# Mutating a nanobody against a clostridial HesB-like selenoprotein

The surface that the nanobody covers on the HesB-like selenoprotein from *Clostridium* combines β-strands, a neighbouring helix and adjoining loops. It offers hydrophobic side chains for packing, backbone groups for hydrogen bonding and several polar patches. Every structure and binding outcome described here comes from prediction, and none has been measured.

Target sequence: MSFMQVSDEAYEEFKSFLVNTNMQDFNLRITYLGRNCKEVTFNLDYGVKGDNDVSEQVKDITFIIDKEALEEFEGFTILSNNENKGQGLELKAVKVPESPCTVCPGC

Starting nanobody: EVQLVESGGGVVQPGGSLRLSCAASGFTFPPPFMYWYRQAAGIERELIASISSGGSANYVDSVKGRFTISRDNSENTMYLQMNSLRAEDTGLYYCAAIAPYGNGFRLEPRYWGQGTLVTVSS

A model of the two together, with the target as the first chain:
């Protein structure tokens, strides 16, 4: 199942990030940590695929997420600096559920 | 505002130990990654250790087996236990962190402390 959106350029920048931070293997789990009104936060760490997971290999990197994360976020995108309009390498969810914070109607 | 403040540097003899701390404030959630860098006089700042919010640690070869990185997410504090110190470990030690952005995070350290000096001399 394909849930990672990673161009060749984004892959190269992401791989350089992993190497420059001395990551020792490339089996990586993305885990939801929490959110506030402005931000949604994920962890990136080593992982091993279990029965409640899906995985996808992008060249020599394996991404692992649980099935609930796939349902909730629909997957993840890695943007190169160029794709991110000069704002730097970024990992983000494809989709996030509506924020629990109430927009102030009639403010 | 996000701030990182290092402490615990000092002067020690070769073979000695120091424990560095990095107090982080202003984060709503634990940073996905935190790092220790060091800078010796006349050289570029180098990564020496990293730790994820889940606790997975990585080290450069020159410090493996001698240094231990750890973090306490409830106190937003990162530590570096440095044992068996050598003269080449002398330098300014910085903590750094990645921060959340939008619906994810950016993958380069965005926040840096001012550094704490470690001097290893006889």
């Amino acid at each position: 199942m394909s849930f990672m959106q990673v161009s060749d350029e984004a892959y190269e920048e992401f791989k350089s990030f992993l190497v420059n931070t001395n990551m020792q293997d490339f089996n990586l789990r993305i885990t939801y940590l929490g959110r506030n009104c402005k931000e949604v936060t994920f962890n990136l760490d080593y992982g091993v695929k279990g029965d409640n997971d899906v995985s996808e290999q992008v060249k020599d990197i394996t991404f692992i997420i649980d099935k609930e994360a796939l349902e909730e976020f629909e997957g993840f995108t890695i943007l190169s600096n160029n794709e991110n309009k000069g704002q730097g390498l970024e990992l983000k969810a494809v989709k996030v559920p509506e924020s629990p914070c109430t927009v102030c109607p009639g403010c | 505002e996000v701030q990182l403040v290092e402490s615990g540097g000092g002067v020690v003899q070769p073979g000695g130990s120091l424990r560095l701390s990095c107090a982080a404030s202003g984060f709503t959630f634990p940073p996905p990654f935190m790092y220790w860098y060091r800078q010796a006089a006349g050289i570029e700042r180098e990564l020496i250790a990293s730790i994820s919010s889940g606790g997975s640690a990585n080290y450069v070869d020159s410090v493996k087996g001698r240094f231990t990185i750890s973090r306490d997410n409830s106190e937003n504090t990162m530590y570096l236990q440095m044992n068996s110190l050598r003269a080449e470990d002398t330098g300014l030690y910085y903590c750094a962190a990645i921060a959340p952005y939008g619906n994810g995070f950016r993958l380069e350290p965005r926040y840096w402390g001012q550094g704490t000096l470690v001097t290893v001399s006889s």

Residues are numbered sequentially along each chain, not by an antibody scheme. Of the nanobody's three binding loops, CDR1 reaches target Phe17, Thr21 and Thr41, CDR2 meets Asn43, Asp45 and Tyr46, and CDR3 bonds to the backbone of Val40, Leu89, Leu91 and Ala93. Each candidate is made from, and compared with, the best sequence so far, called the working design.

## 1. Gly102Tyr and Gly104Tyr

With Gly102Tyr and Gly104Tyr, the model finds the nanobody far less likely to bind. Both CDR3 glycines originally form backbone hydrogen bonds with target Val40, whereas the candidate cannot be placed reliably. Aromatic rings may crowd the site or restrict the loop, although neither mutation is tested alone.

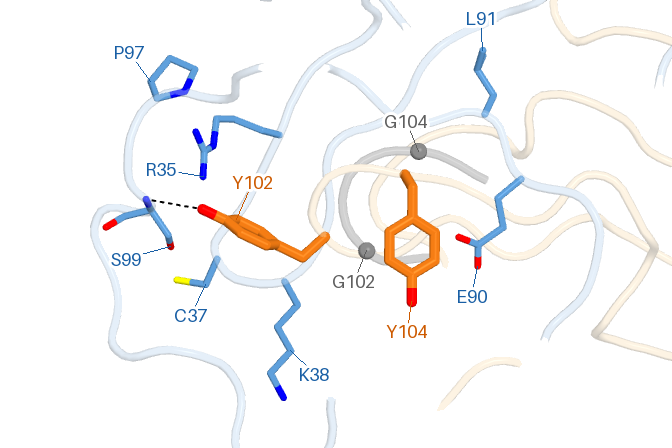
Gly102Tyr and Gly104Tyr near target Lys38, Glu90 and Leu91, with old side chains gray, new ones orange and target residues blue. These views use one predicted model apiece and draw its polar contacts as dashes; only those that persist from model to model count as bonds in the text.

## 2. Asn58Leu and Asn103Tyr

Pairing Asn58Leu with Asn103Tyr lowers the predicted likelihood of binding. In CDR2, leucine still touches target Met23 but cannot supply asparagine's hydrogen bond to Tyr46. In CDR3, tyrosine keeps the backbone bond to target Ala93 and adds packing against Val40, evidently without compensating.

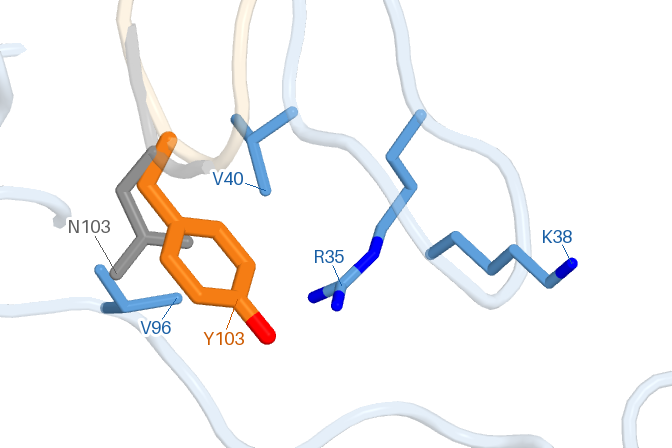
Asn103Tyr beside target Lys38, Val40 and Val96.

## 3. Phe29Asp and Gly104Ala

The candidate carrying Phe29Asp and Gly104Ala is much less likely to bind, by the model, and yields no dependable complex. Aspartate puts a charge where a CDR1 ring lay against target Gly34, Arg35 and Thr41, while alanine adds a methyl group at a position bonded to target Val40. Either could be responsible.

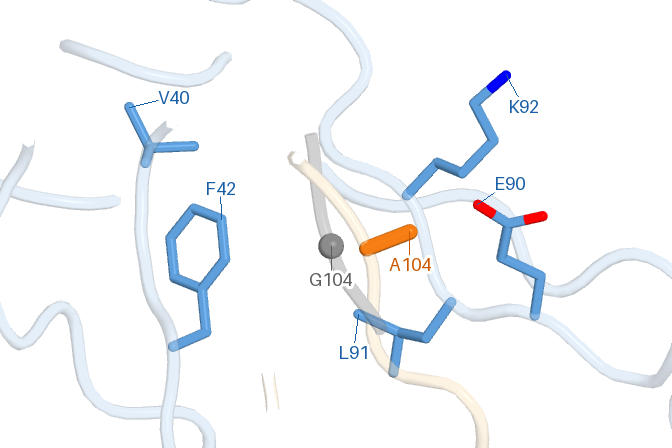
Gly104Ala among target Val40, Phe42 and Leu91.

## 4. Asn103Gln and Phe105Ile

Asn103Gln and Phe105Ile together make binding more likely in the model. Glutamine trades a backbone bond with target Ala93 for a hydrogen bond to the Lys38 backbone. Isoleucine preserves the backbone bond to target Leu91 and contacts Phe42 and Asn43, where its branched shape may fit better than a ring. This candidate becomes the working design.

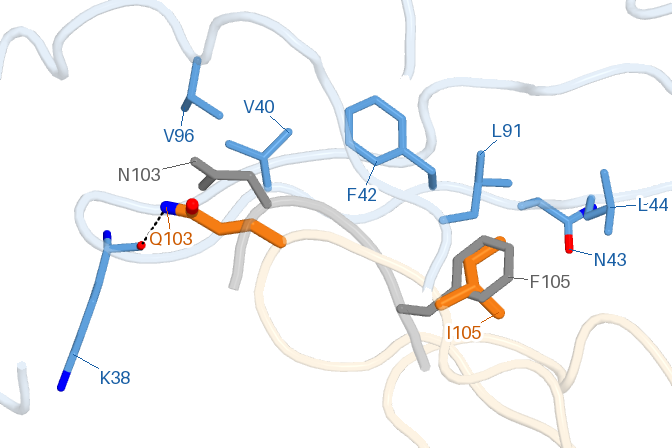
Phe105Ile and Asn103Gln with target Lys38, Phe42, Asn43 and Leu91.

## 5. Gly54Asp and Gly104Ser

Predicted binding becomes far less likely with Gly54Asp and Gly104Ser. Beforehand, the backbone of binder Gly54 bonds to target Asp45, and Gly104 only grazes target Val40 and Glu90 to Lys92; afterwards, no reliable arrangement emerges. Repulsion between the aspartates is plausible, as is a need for glycine at 104.

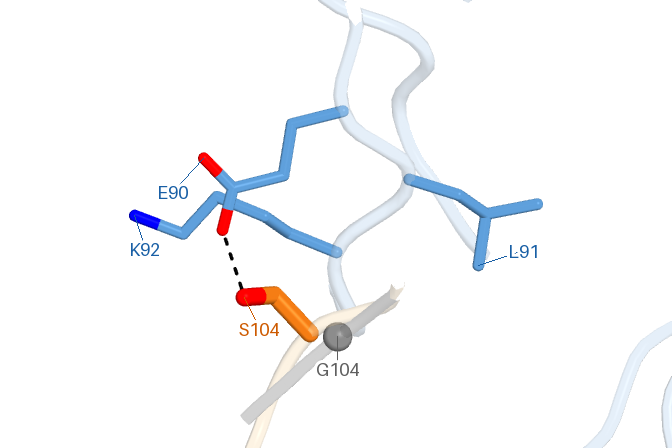
Gly104Ser alongside target Glu90, Leu91 and Lys92.

## 6. Asn58Ser and Tyr101Arg

By the model, Asn58Ser with Tyr101Arg is more likely to bind. The shorter serine bonds to the backbone of target Asn22 in place of Tyr46, and neighbouring binder Ala57 gains a backbone bond to target Gln24. Arginine, like the tyrosine before it, hardly meets target Glu90. The contacts point to CDR2 without proving its role, and both mutations are carried forward.

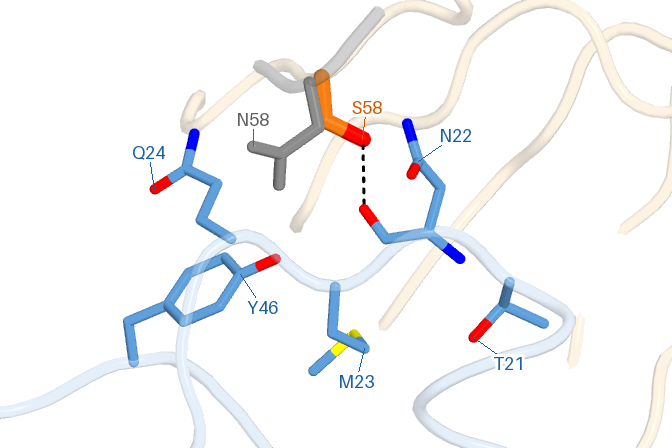
Asn58Ser near target Asn22, Gln24 and Tyr46.

## 7. Phe33Ile and Ser58Leu

Introducing Phe33Ile and Ser58Leu sharply reduces the modelled chance of binding. The CDR1 phenylalanine rests against target Met23, Asp45 and Tyr46, whereas isoleucine merely brushes Phe17 and Leu44. Leucine adds packing but gives up the hydrogen bond to target Asn22, so both changes may be costly.

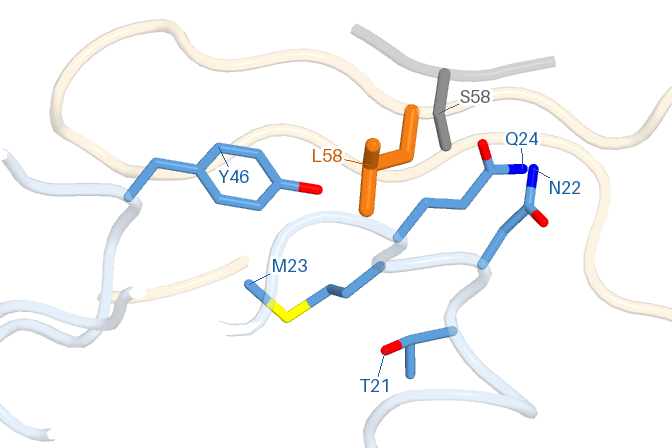
Ser58Leu beside target Asn22, Met23 and Tyr46.

## 8. Gln103Asn

The reversion Gln103Asn gives a nanobody that the model rates more likely to bind. Glutamine contacts only target Val96 in the working design. Asparagine, one methylene shorter, also meets Glu39 and Val40 and bonds to the backbones of Val40 and Ala93, although binder Gly102 loses its own Val40 bond. The reversion is kept, and suggests that candidate 4 owed its advantage to Ile105.

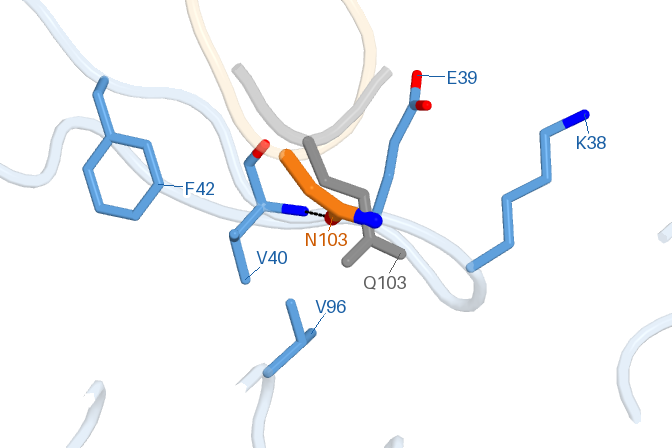
Gln103Asn with target Glu39, Val40 and Val96.

## 9. Asn103Leu and Ile105Val

Asn103Leu combined with Ile105Val is predicted to be far less likely to bind. Leucine resembles asparagine in size, but the hydrogen bonds to target Val40 and Ala93 disappear. The smaller valine retains its backbone bond while losing packing against target Asn43, Leu44 and Leu91. Both losses probably loosen CDR3.

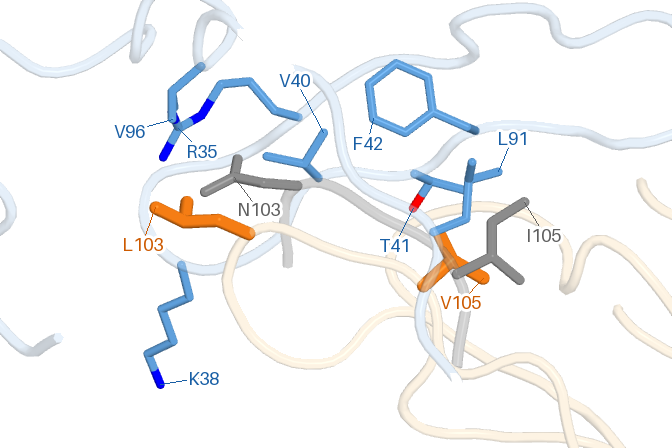
Asn103Leu and Ile105Val near target Val40, Phe42, Leu91 and Val96.

## 10. Ser58Met and Ile105Met

Two methionines, Ser58Met and Ile105Met, leave binding much less likely by the model. Met58 replaces the hydrogen bond to target Asn22 with packing, and flexible Met105 keeps its backbone bond to target Leu91 but no longer packs against it. A new salt bridge from binder Arg101 to target Glu90 does not rescue the candidate.

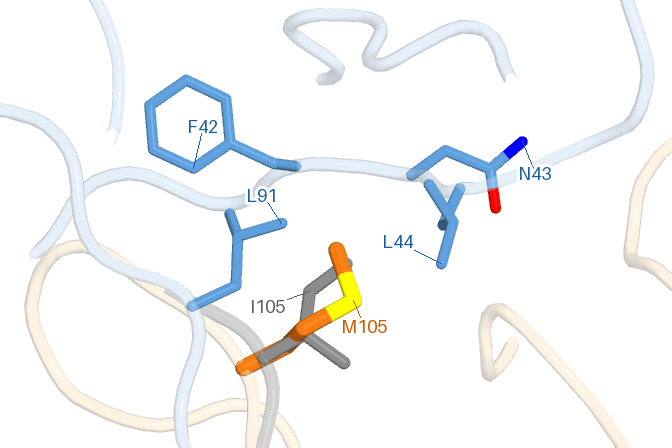
Ile105Met among target Phe42, Asn43, Leu44 and Leu91.

## 11. Glu108Val

On its own, Glu108Val makes the nanobody less likely to bind in the prediction. This CDR3 glutamate only skirts target Phe17 and Gln87 to Leu89, and valine scarcely reaches Leu89. Such marginal contacts do not explain the result.

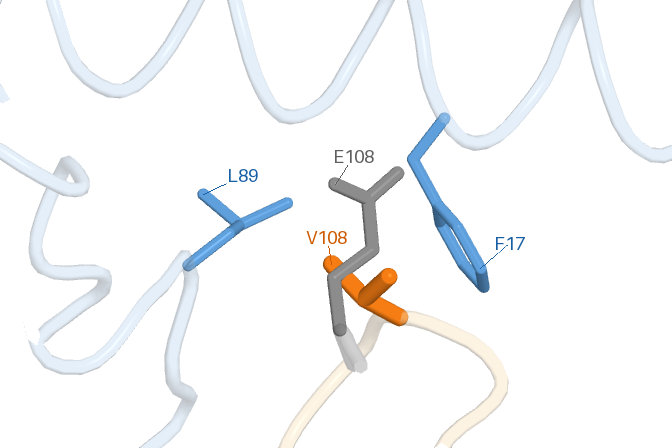
Glu108Val near target Phe17 and Leu89.

## 12. Ile98Glu and Leu107Pro

The model judges Ile98Glu with Leu107Pro far less likely to bind and finds no convincing placement. Both original side chains cover target Phe17, and Leu107 also contacts Phe14 and pairs with the Leu89 backbone. Glutamate brings charge to this hydrophobic patch, while proline lacks a backbone amide hydrogen, so either could disrupt it.

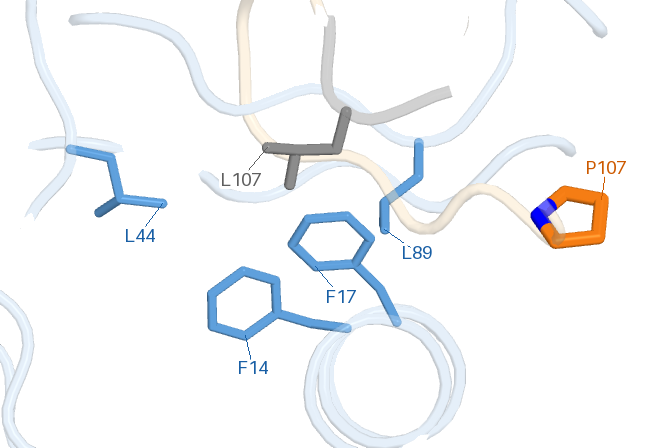
Leu107Pro laid onto the earlier design's pose, with target Phe14, Phe17, Leu44 and Leu89.

## 13. Pro32Ser and Arg106Ser

With Pro32Ser and Arg106Ser, the computed likelihood of binding falls. Ser32 keeps proline's contact with target Leu44 and adds hydrogen bonds to Asn43 and Leu44, but Ser106 loses arginine's bond to the target Gln87 backbone. That loss, or a less rigid CDR1, may outweigh the new bonds.

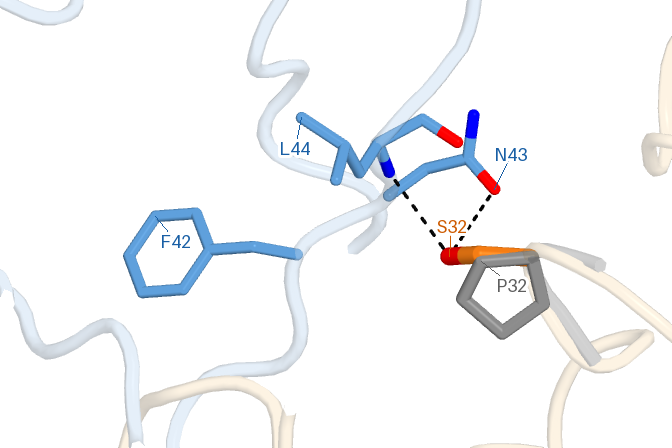
Pro32Ser beside target Phe42, Asn43 and Leu44.

## 14. Ser52Thr

Ser52Thr is less likely to bind, according to the model. Threonine preserves the hydrogen bond to target Asp45 and adds packing against Asp45 and Tyr46, while binder Phe33 loses contact with those same residues. The extra methyl group appears to displace a useful neighbour.

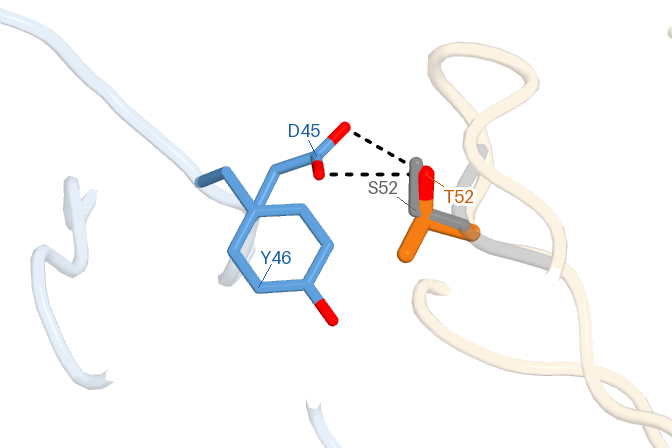
Ser52Thr with target Asp45 and Tyr46.

## 15. Ile105Phe

Restoring the ring through Ile105Phe makes predicted binding far less likely. Phenylalanine keeps the contacts with target Phe42, Leu44 and Leu91 but not Asn43, and binder Pro100 loses contact with target Thr41. This single mutation establishes the model's preference for isoleucine here, perhaps because the larger ring shifts CDR3.

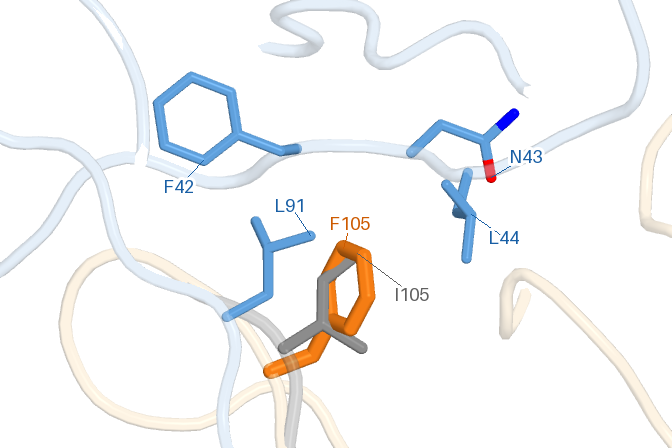
Ile105Phe among target Phe42, Asn43, Leu44 and Leu91.

## 16. Arg106Tyr

Arg106Tyr leaves the modelled likelihood of binding essentially unchanged. Tyrosine lies against target Glu90 instead of bonding to the Gln87 backbone, and binder Arg110 picks up a bond to that backbone, possibly compensating. The working design retains arginine.

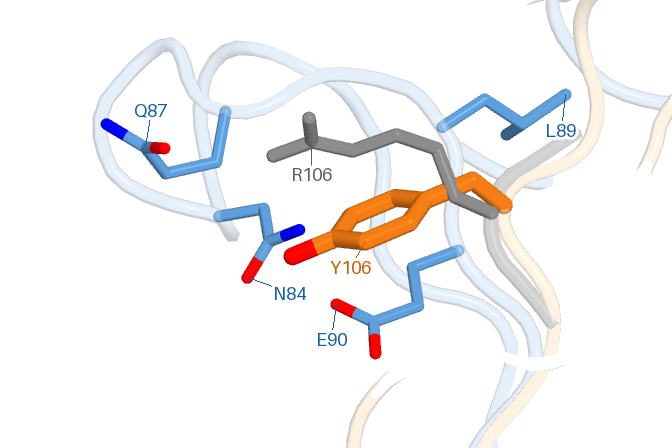
Arg106Tyr near target Gln87, Leu89 and Glu90.

## 17. Tyr35Ile and Ser58Asp

Tyr35Ile and Ser58Asp produce a candidate much less likely to bind, by the model. Isoleucine loses most of tyrosine's contact with target Thr21, and aspartate bonds to target Tyr46 instead of the Asn22 backbone. Binder Phe33 also parts from target Asp45 and Tyr46, suggesting a wider disturbance that cannot be assigned to one mutation.

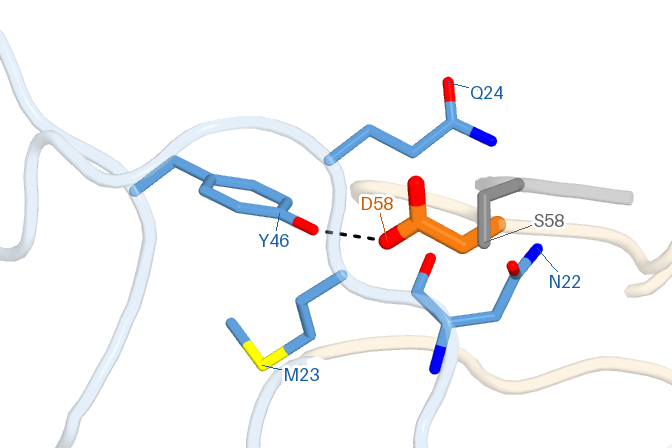
Ser58Asp beside target Asn22, Gln24 and Tyr46.

## What the target favors

The best design is candidate 8, which differs from the start by Asn58Ser, Tyr101Arg and Phe105Ile. It has a confidently predicted interface and is far more likely to bind than the starting nanobody, by the model.

Final sequence: EVQLVESGGGVVQPGGSLRLSCAASGFTFPPPFMYWYRQAAGIERELIASISSGGSASYVDSVKGRFTISRDNSENTMYLQMNSLRAEDTGLYYCAAIAPRGNGIRLEPRYWGQGTLVTVSS

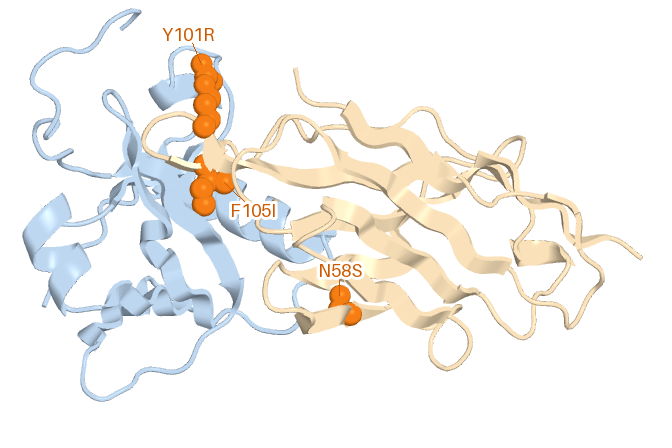
The whole final complex, with the target pale blue, the binder pale orange and side chains that differ from the start as orange spheres.

The predictions favor a CDR3 that pairs with the target backbone while fitting its hydrophobic side chains. The clearest preferences are asparagine over glutamine at binder position 103, beside target Val40 and Ala93, and isoleucine over phenylalanine at 105, against target Phe42, Leu44 and Leu91. Aliphatic Ile98 and Leu107 cover the target helix at Phe17, whereas position 106 accepts arginine or tyrosine.

Elsewhere on the binder, the favored arrangement has aromatic residues at 33 and 35 and small serines at 52 and 58, bonded to target Asp45 and Asn22 respectively. Of these four, only position 52 is tested alone.

The predictions argue against replacing binder Gly104, since every such candidate loses a reliable complex, though always alongside another mutation. They also discourage valine at 108 and, with the same caution about paired mutations, bulk at 58 and charge or proline at the hydrophobic contacts of positions 29, 98 and 107. Added contacts generally bring no predicted benefit when they cost existing backbone bonds or a neighbour's packing.